Interviewer: How does a binder cover a site where greasy side chains and cysteines lie among charged groups that prefer water? That is the problem posed by the transcription elongation factor NusA-like protein of Fervidicoccus fontis.

The target sequence is: MKIPLDYICVKTGVLCPRCQRLVDSGKVDKKEIPVMKALIELEEEKEFKFLKDLNYIRTIWSEDLCVIVVKSDMQSQYQLKKVAKALSEKLNVRVQIVEDTRDLKKLASELLSPVRIVGVNTIWLPDGTTEYVIRISKYDARALPTKVEVLEDVFHKLFKSPAKIKME

The starting design, a helical minibinder of 88 residues, is: DIEEFIKKMKELVKELKKLIKKYRKNKGKDKDKDKEQRKDERDIRLLMIMIVRLIIKAIIEQKKNGKTNKEITSLIIEIIIELIAILA

Structure prediction before any mutation:
């Protein structure tokens, strides 16, 4: 897997000077290290050998939800869902894997799966800031993967702007 | 801190032994193993640097505090002996 730290540093939990500087500078959050370790351990398994070519971008944590952002030329959601399940078992948390994209609707769809989104609206506030509204059917709200507050926090971190989920 | 140093050092030495064994086993094999051997050689080098840095840090800290910790000193000596044996 293409990760921002050396495999040895992630494997051992002991950082070399280069990796230590990346963590100290905030380019890599130390909370991401256990996630990267689990990923490179899975990569050694035959079923998950395709992870060697996958780009790890970052991890977003909210309560018990771990959202892993990756970049891939392949659109195999089936394989990524298998990885997310295996990681959930290793890390004992809920794991979601999303593609690194600027398409807010695609990101929201991946994050809220299997709940379908109606759309993503941008609200322009008078102070020049933005807020995003992710619309879903009220009939689908029970199928959400976790609490609305956790999902809103993850969207906020992903979109770098406040986000709300509206049930309609 | 003493327990953290011992834990870190044991983990690094364990990984070093594993990589040296793998490196020696795969030496001189096909082209796919040549790429893997270059990676393993780099990782061995990094591990040795990390071990040496931890040893130096421990020695400096003992000198700074004016106290020699016999457990840390004994561990450092054992690690040095083990590194020599691995490189032979």
């Amino acid at each position: 897997m293409k990760i921002p730290l050396d495999y040895i540093c992630v494997k051992t939990g002991v950082l070399c000077p280069r990796c230590q500087r990346l963590v100290d500078s905030g380019k890599v959050d130390k909370k991401e290290i256990p996630v990267m370790k689990a990923l490179i351990e899975l990569e050694e398994e035959k079923e998950f050998k395709f992870l060697k070519d996958l780009n790890y971008i970052r991890t977003i944590w909210s309560e018990d939800l771990c959202v892993i952002v990756v970049k891939s030329d392949m659109q195999s959601q089936y394989q990524l869902k298998k990885v997310a399940k295996a990681l959930s078992e290793k890390l004992n948390v809920r794991v979601q894997i999303v593609e690194d994209t600027r398409d807010l609707k695609k990101l929201a769809s991946e994050l809220l799966s299997p709940v379908r989104i109606v759309g993503v609206n941008t609200i322009w506030l008078p102070d020049g800031t933005t807020e995003y509204v992710i619309r879903i059917s009220k009939y689908d709200a029970r199928a959400l993967p976790t609490k609305v507050e956790v999902l809103e926090d993850v969207f906020h971190k992903l979109f770098k702007s406040p986000a709300k989920i509206k049930m309609e | 801190d003493i327990e953290e140093f011992i834990k870190k050092m044991k983990e690094l030495v364990k990984e070093l032994k594993k990589l040296i064994k793998k490196y020696r086993k795969n030496k001189g094999k096909d082209k796919d193993k040549d790429k893997e051997q270059r990676k393993d050689e780099r990782d061995i080098r990094l591990l040795m640097i990390m071990i040496v840095r931890l040893i130096i840090k421990a020695i400096i800290e003992q000198k700074k505090n004016g106290k020699t910790n016999k457990e840390i000193t004994s561990l450092i000596i054992e690690i040095i002996i083990e590194l020599i044996a691995i490189l032979a």

Designer: It has to fit the nonpolar surface while leaving charges paired or exposed. At the start, the binder's first helix meets target Lys11, Thr12 and Val14, while its second lies against target Asp6, Ile8, Cys9, Val14, Cys16 and Pro17. All structures and binding changes here are computed predictions, not experimental observations. Each step is compared with the parent, the best design so far.

Interviewer: What does Lys8Gln+Glu11Ala+Arg42Tyr do?

Designer: The modelled interaction gets stronger, and this becomes the parent. In the binder's first helix, Gln8 still rests on target Val14 and Ala11 on target Thr12, so neither contact needs a charged side chain. In the second helix, Tyr42 grazes target Asp6, where arginine has no lasting contact. Having less charge beside the nonpolar patch may help, but no single mutation can take the credit.

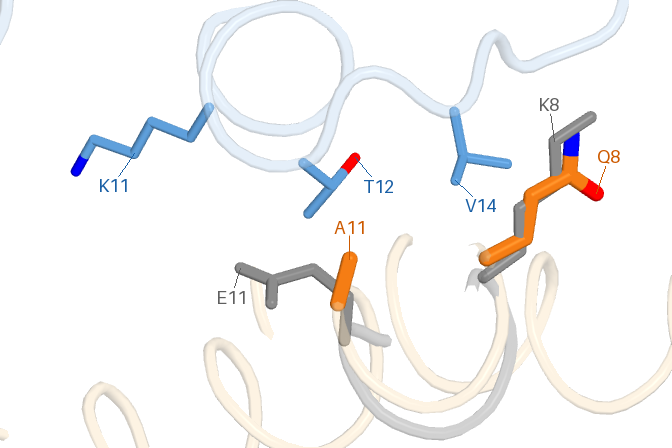
Glu11Ala and Lys8Gln are shown by target Lys11, Thr12 and Val14, with old side chains gray, new ones orange and target residues blue. In every panel, a dashed line is a polar contact in that particular model; the discussion ignores those that don't recur across predictions.

Interviewer: And Leu19Val+Lys33Asp?

Designer: The pair is expected to enhance affinity, and both are carried forward. Binder position 19, in the first helix, only brushes target Ile8 as either leucine or valine. Position 33, in a loop, has no stable partner on the target with either charge. The contacts don't explain this gain.

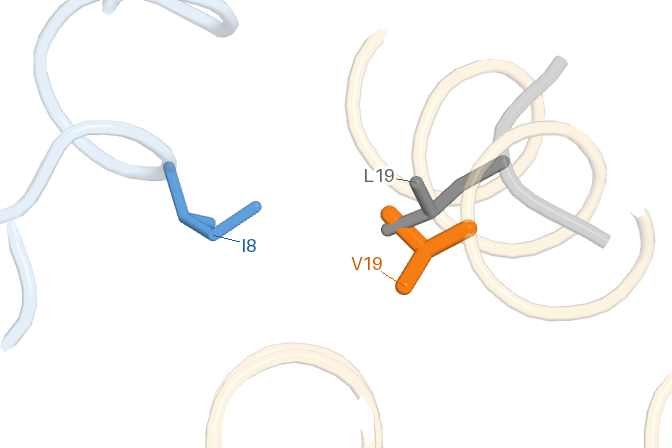
Leu19Val is shown with target Ile8.

Interviewer: What about Leu12Glu+Glu15Asp+Tyr42Val?

Designer: The modelled interaction gets much weaker, with no reliable bound arrangement, so the parent stays. In its first helix, Leu12 covers target Thr12 and Val14, while Glu15 lies along target Ile8, Lys11 and Thr12 and forms a salt bridge with that lysine. Glutamate at 12 probably puts a charge against nonpolar surface, and aspartate at 15, one carbon shorter, may struggle to reach the lysine. The tyrosine near target Asp6 goes too, so the causes can't be separated.

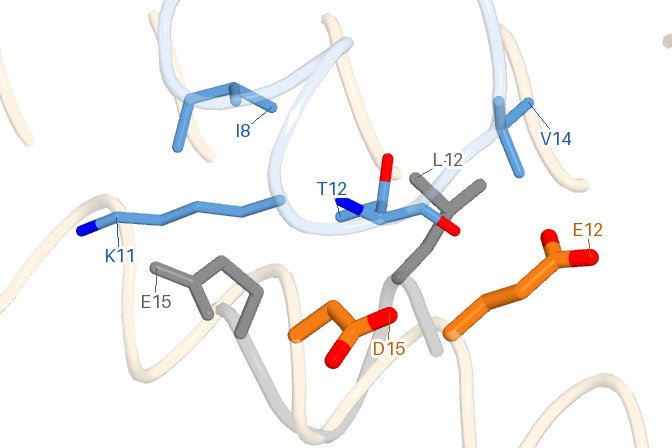
Glu15Asp and Leu12Glu are laid onto the earlier design's pose, beside target Ile8, Lys11, Thr12 and Val14.

Interviewer: How does Arg53Gly+Leu83Met fare?

Designer: Predicted affinity is about the same, and the parent is kept. Arg53, in the binder's second helix, leans on target Pro17, and glycine gives up that contact. Position 83, in the third helix, makes no persistent contact either way. The proline contact therefore seems to contribute little.

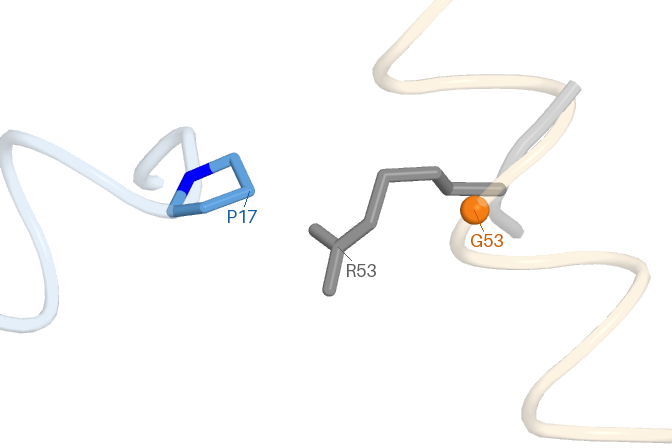
Arg53Gly is shown with target Pro17.

Interviewer: What happens with Leu46Tyr on its own?

Designer: It is expected to reduce affinity, so leucine stays. From the binder's second helix, Leu46 touches target Asp6, Ile8 and Cys16. Tyrosine keeps the first two but loses Cys16, and binder Met50, a helical turn away, loses its hold on target Cys9 and Cys16. The larger, rigid ring plausibly props this stretch of helix away from the cysteines.

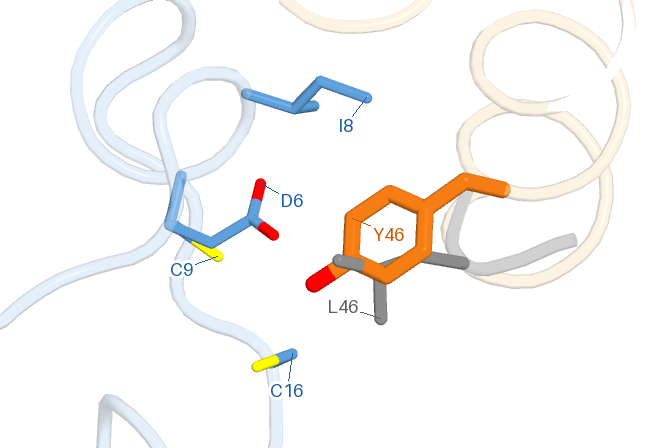
Leu46Tyr is shown among target Asp6, Ile8, Cys9 and Cys16.

Interviewer: And Leu47Phe+Arg53Lys, both in the second helix?

Designer: A large loss of affinity is predicted, and neither is kept. The parent's Leu47 sits against target Ile8 and its Arg53 against target Pro17, but the variant can't be placed with confidence. Since even glycine is tolerated at 53, suspicion falls on phenylalanine, which may be too bulky beside the target's isoleucine.

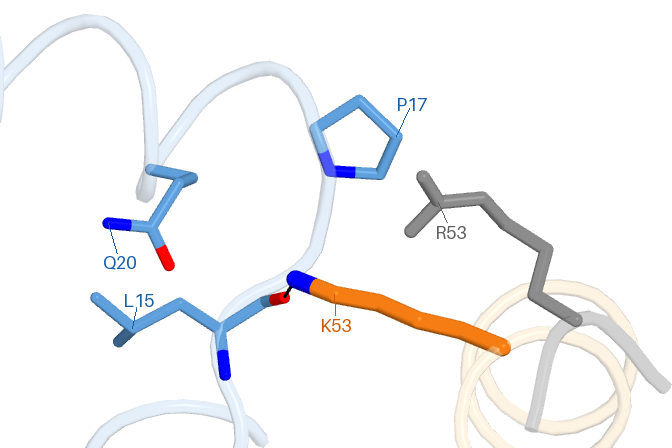
Arg53Lys is shown near target Leu15, Pro17 and Gln20.

Interviewer: What comes of Glu15Asp+Tyr42Asn+Met50Phe?

Designer: The modelled interaction becomes far weaker, leaving no trustworthy pose, and the parent stands. Binder Met50 normally nestles against target Cys9, Val14 and Cys16. Methionine can bend to follow an uneven nonpolar surface, which a flat ring may fail to do. But this step also shortens the binder's salt-bridging side chain at 15 and replaces its tyrosine near target Asp6, so the ring is only one candidate.

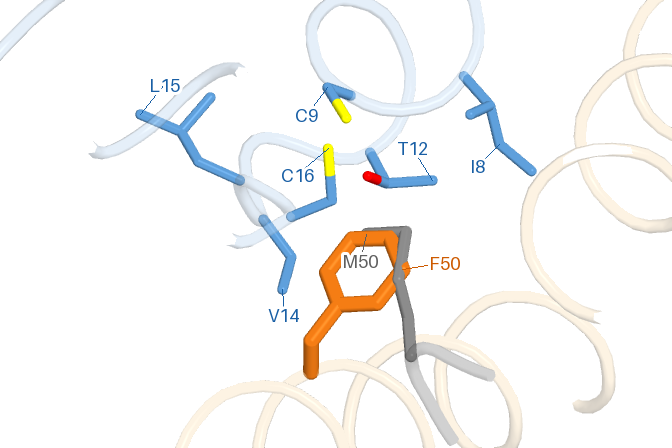
Met50Phe is shown with target residues including Cys9, Val14 and Cys16.

Interviewer: How about Leu12Phe+Glu15Asp+Leu46Phe?

Designer: That is expected to reduce affinity sharply, so it is set aside. No dependable complex emerges to show new contacts. Rings replace the binder leucine on target Thr12 and Val14 and the one on target Asp6, Ile8 and Cys16. Crowding would fit the tyrosine result at 46, although Glu15Asp again puts the salt bridge to target Lys11 at risk.

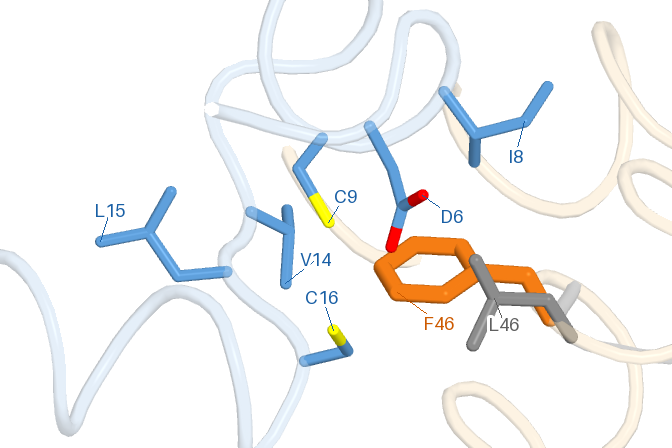
Leu46Phe is laid onto the earlier design's pose, with target residues including Asp6, Ile8 and Cys16.

Interviewer: What does Leu47Ala do?

Designer: With this mutation the modelled interaction gets stronger, giving a new parent. Alanine touches target Ile8 as leucine does, though binder Leu46 loses its own contact with that residue. Earlier along the second helix, binder Glu36 gains a salt bridge to target Lys52, binder Lys39 settles against target Tyr7, and binder Tyr42 forms a hydrogen bond with target Asp6.

A reasonable inference is that the smaller side chain lets the helix seat differently, bringing those partners within reach. That also fits the poor showing of the variant with phenylalanine here.

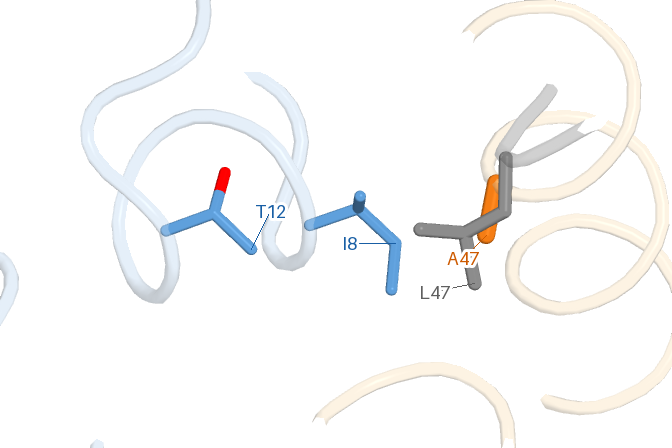
Leu47Ala is shown beside target Ile8 and Thr12.

Interviewer: And Asp34Ser?

Designer: Expected affinity is essentially unchanged, so aspartate remains. This position lies at the beginning of the binder's second helix, where neither side chain engages the target steadily.

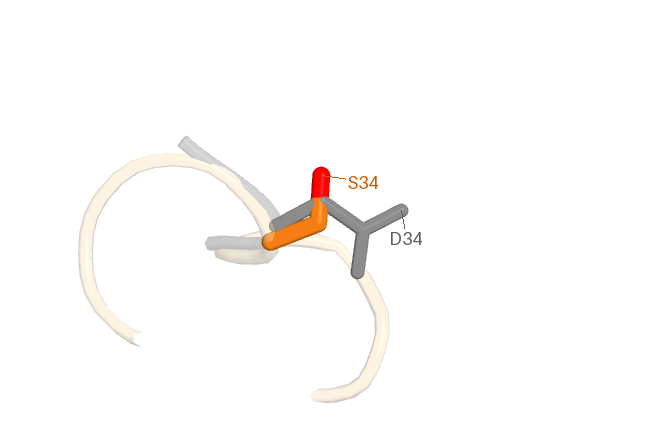
Asp34Ser is shown, with no target residue close enough to draw.

Interviewer: What follows from Ala11Glu+Glu15Asp+Arg53Met?

Designer: The modelled interaction weakens greatly, and the mutations are dropped. In the parent, Ala11 meets target Thr12, Glu15 pairs with target Lys11, and Arg53 meets target Pro17, whereas the variant has no convincing placement. Glutamate at 11 is compatible with the starting complex, and position 53 tolerates losing its side chain. That makes Glu15Asp the likeliest cause, though it isn't isolated here.

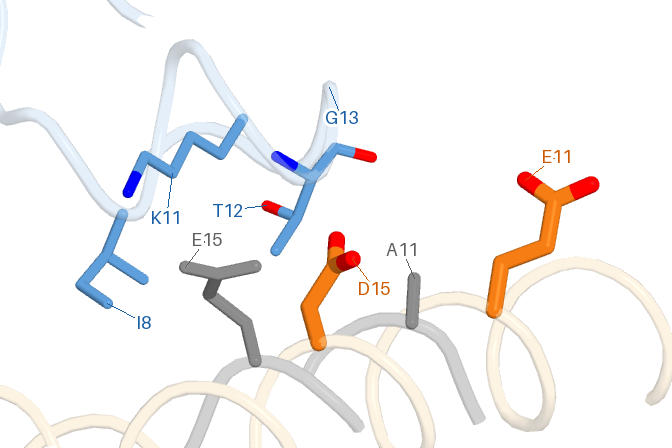
Glu15Asp and Ala11Glu are laid onto the earlier design's pose, near target Ile8, Lys11, Thr12 and Gly13.

Interviewer: What about Leu12Val+Tyr42Asn+Asp43Trp?

Designer: Together they are expected to reduce affinity severely, so the parent is retained. The bound arrangement becomes uncertain, and each mutation offers a possible reason. Valine may not span target Thr12 and Val14 as binder Leu12 does. Asparagine can form hydrogen bonds but lacks tyrosine's reach toward target Asp6. Tryptophan puts a large ring system where the binder's small Asp43 lies against target Ile8.

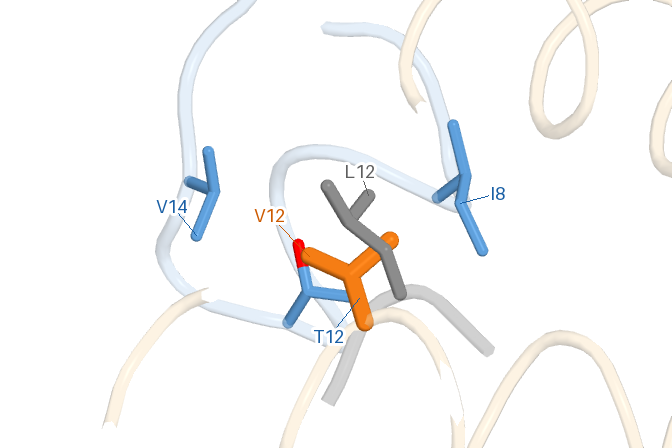
Leu12Val is shown with target Ile8, Thr12 and Val14.

Interviewer: How does Lys25Arg compare?

Designer: The modelled interaction holds about level, and the mutation isn't adopted. It preserves a positive charge in the binder's first helix, at a position with no regular target contact before or after.

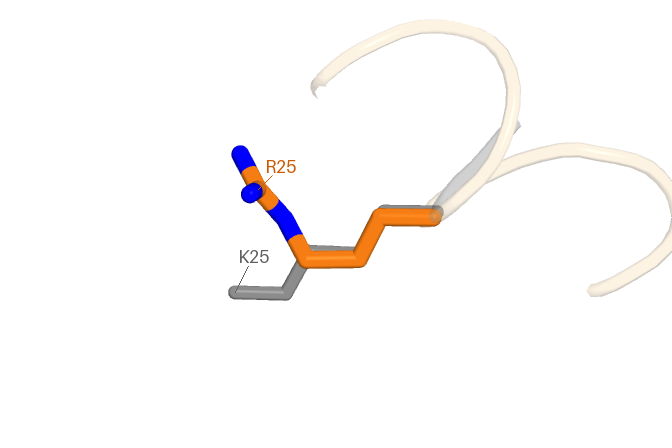
Lys25Arg is shown, with no target residue within drawing range.

Interviewer: And Gln37Gly+Glu41Met+Leu75Glu?

Designer: No appreciable change in affinity is predicted, so the parent stays. Binder positions 37 and 41 in the second helix and 75 in the third have no steady target partners in either version. Elsewhere, binder Ala11 slips off target Thr12 at no evident cost. Glycine generally destabilizes helices, but no penalty shows in this comparison.

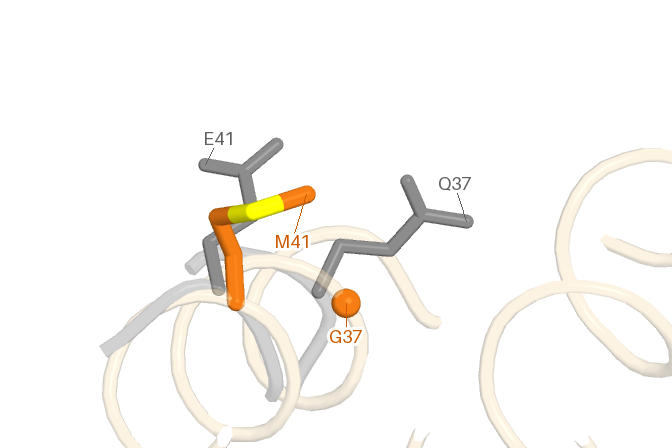
Gln37Gly and Glu41Met are shown, with no target residue near enough to include.

Interviewer: What does Glu41Met+Glu71Arg do?

Designer: It leaves the modelled interaction about as strong as before, and isn't carried forward. The binder loses a negative charge in its second helix and reverses one in its third, but neither the old nor the new side chains hold on to the target. Charge at these positions appears to matter little.

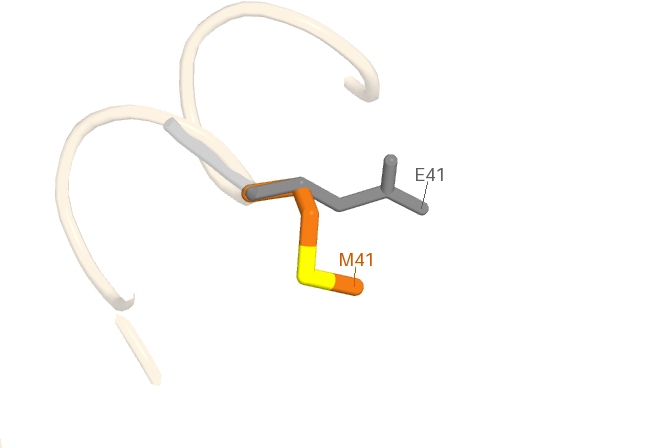
Glu41Met is shown, with no target residue close enough to appear.

Interviewer: Which design comes out best overall?

Designer: The one carrying Lys8Gln+Glu11Ala+Leu19Val+Lys33Asp+Arg42Tyr+Leu47Ala. Its modelled interaction is much stronger than the starting design's, and its interface is predicted with confidence.

Its sequence is: DIEEFIKQMKALVKELKKVIKKYRKNKGKDKDDDKEQRKDEYDIRLAMIMIVRLIIKAIIEQKKNGKTNKEITSLIIEIIIELIAILA

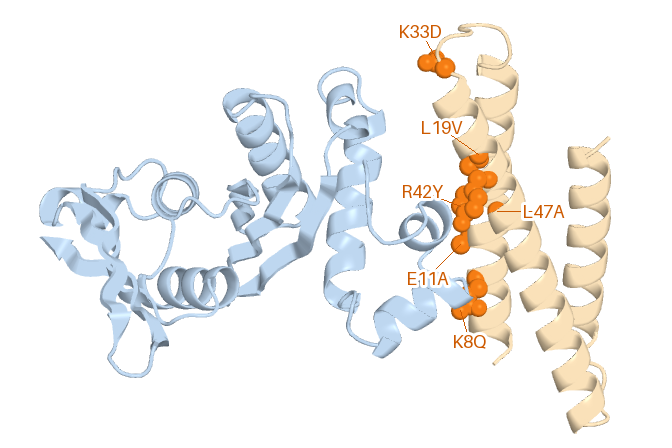
The whole final complex is shown with the target pale blue, the binder pale orange and side chains that differ from the start as orange spheres.

Interviewer: So what does this target want from a binder?

Designer: The predictions favor a nonpolar center without aromatic rings. Binder Leu12 covers target Thr12 and Val14, binder Leu46 meets target Asp6 and Cys16, and flexible binder Met50 lies across target Cys9, Val14, Leu15 and Cys16. Opposite target Ile8, they favor a small side chain at 47, with alanine supported by a single mutation.

Around that center, they favor polar side chains long enough to reach their partners: binder Glu15 to target Lys11, Glu36 to target Lys52, and Tyr42 to target Asp6. Neutral residues serve at binder positions 8 and 11. Binder Lys35 remains near the like charge of target Lys2, a possible repulsion that no step examines.

The predictions argue against tyrosine at binder position 46. Less certainly, because these mutations come only in combinations, they also argue against aromatic bulk at 12, 43, 47 or 50, a charged or shorter residue at 12, and shortening Glu15 to aspartate.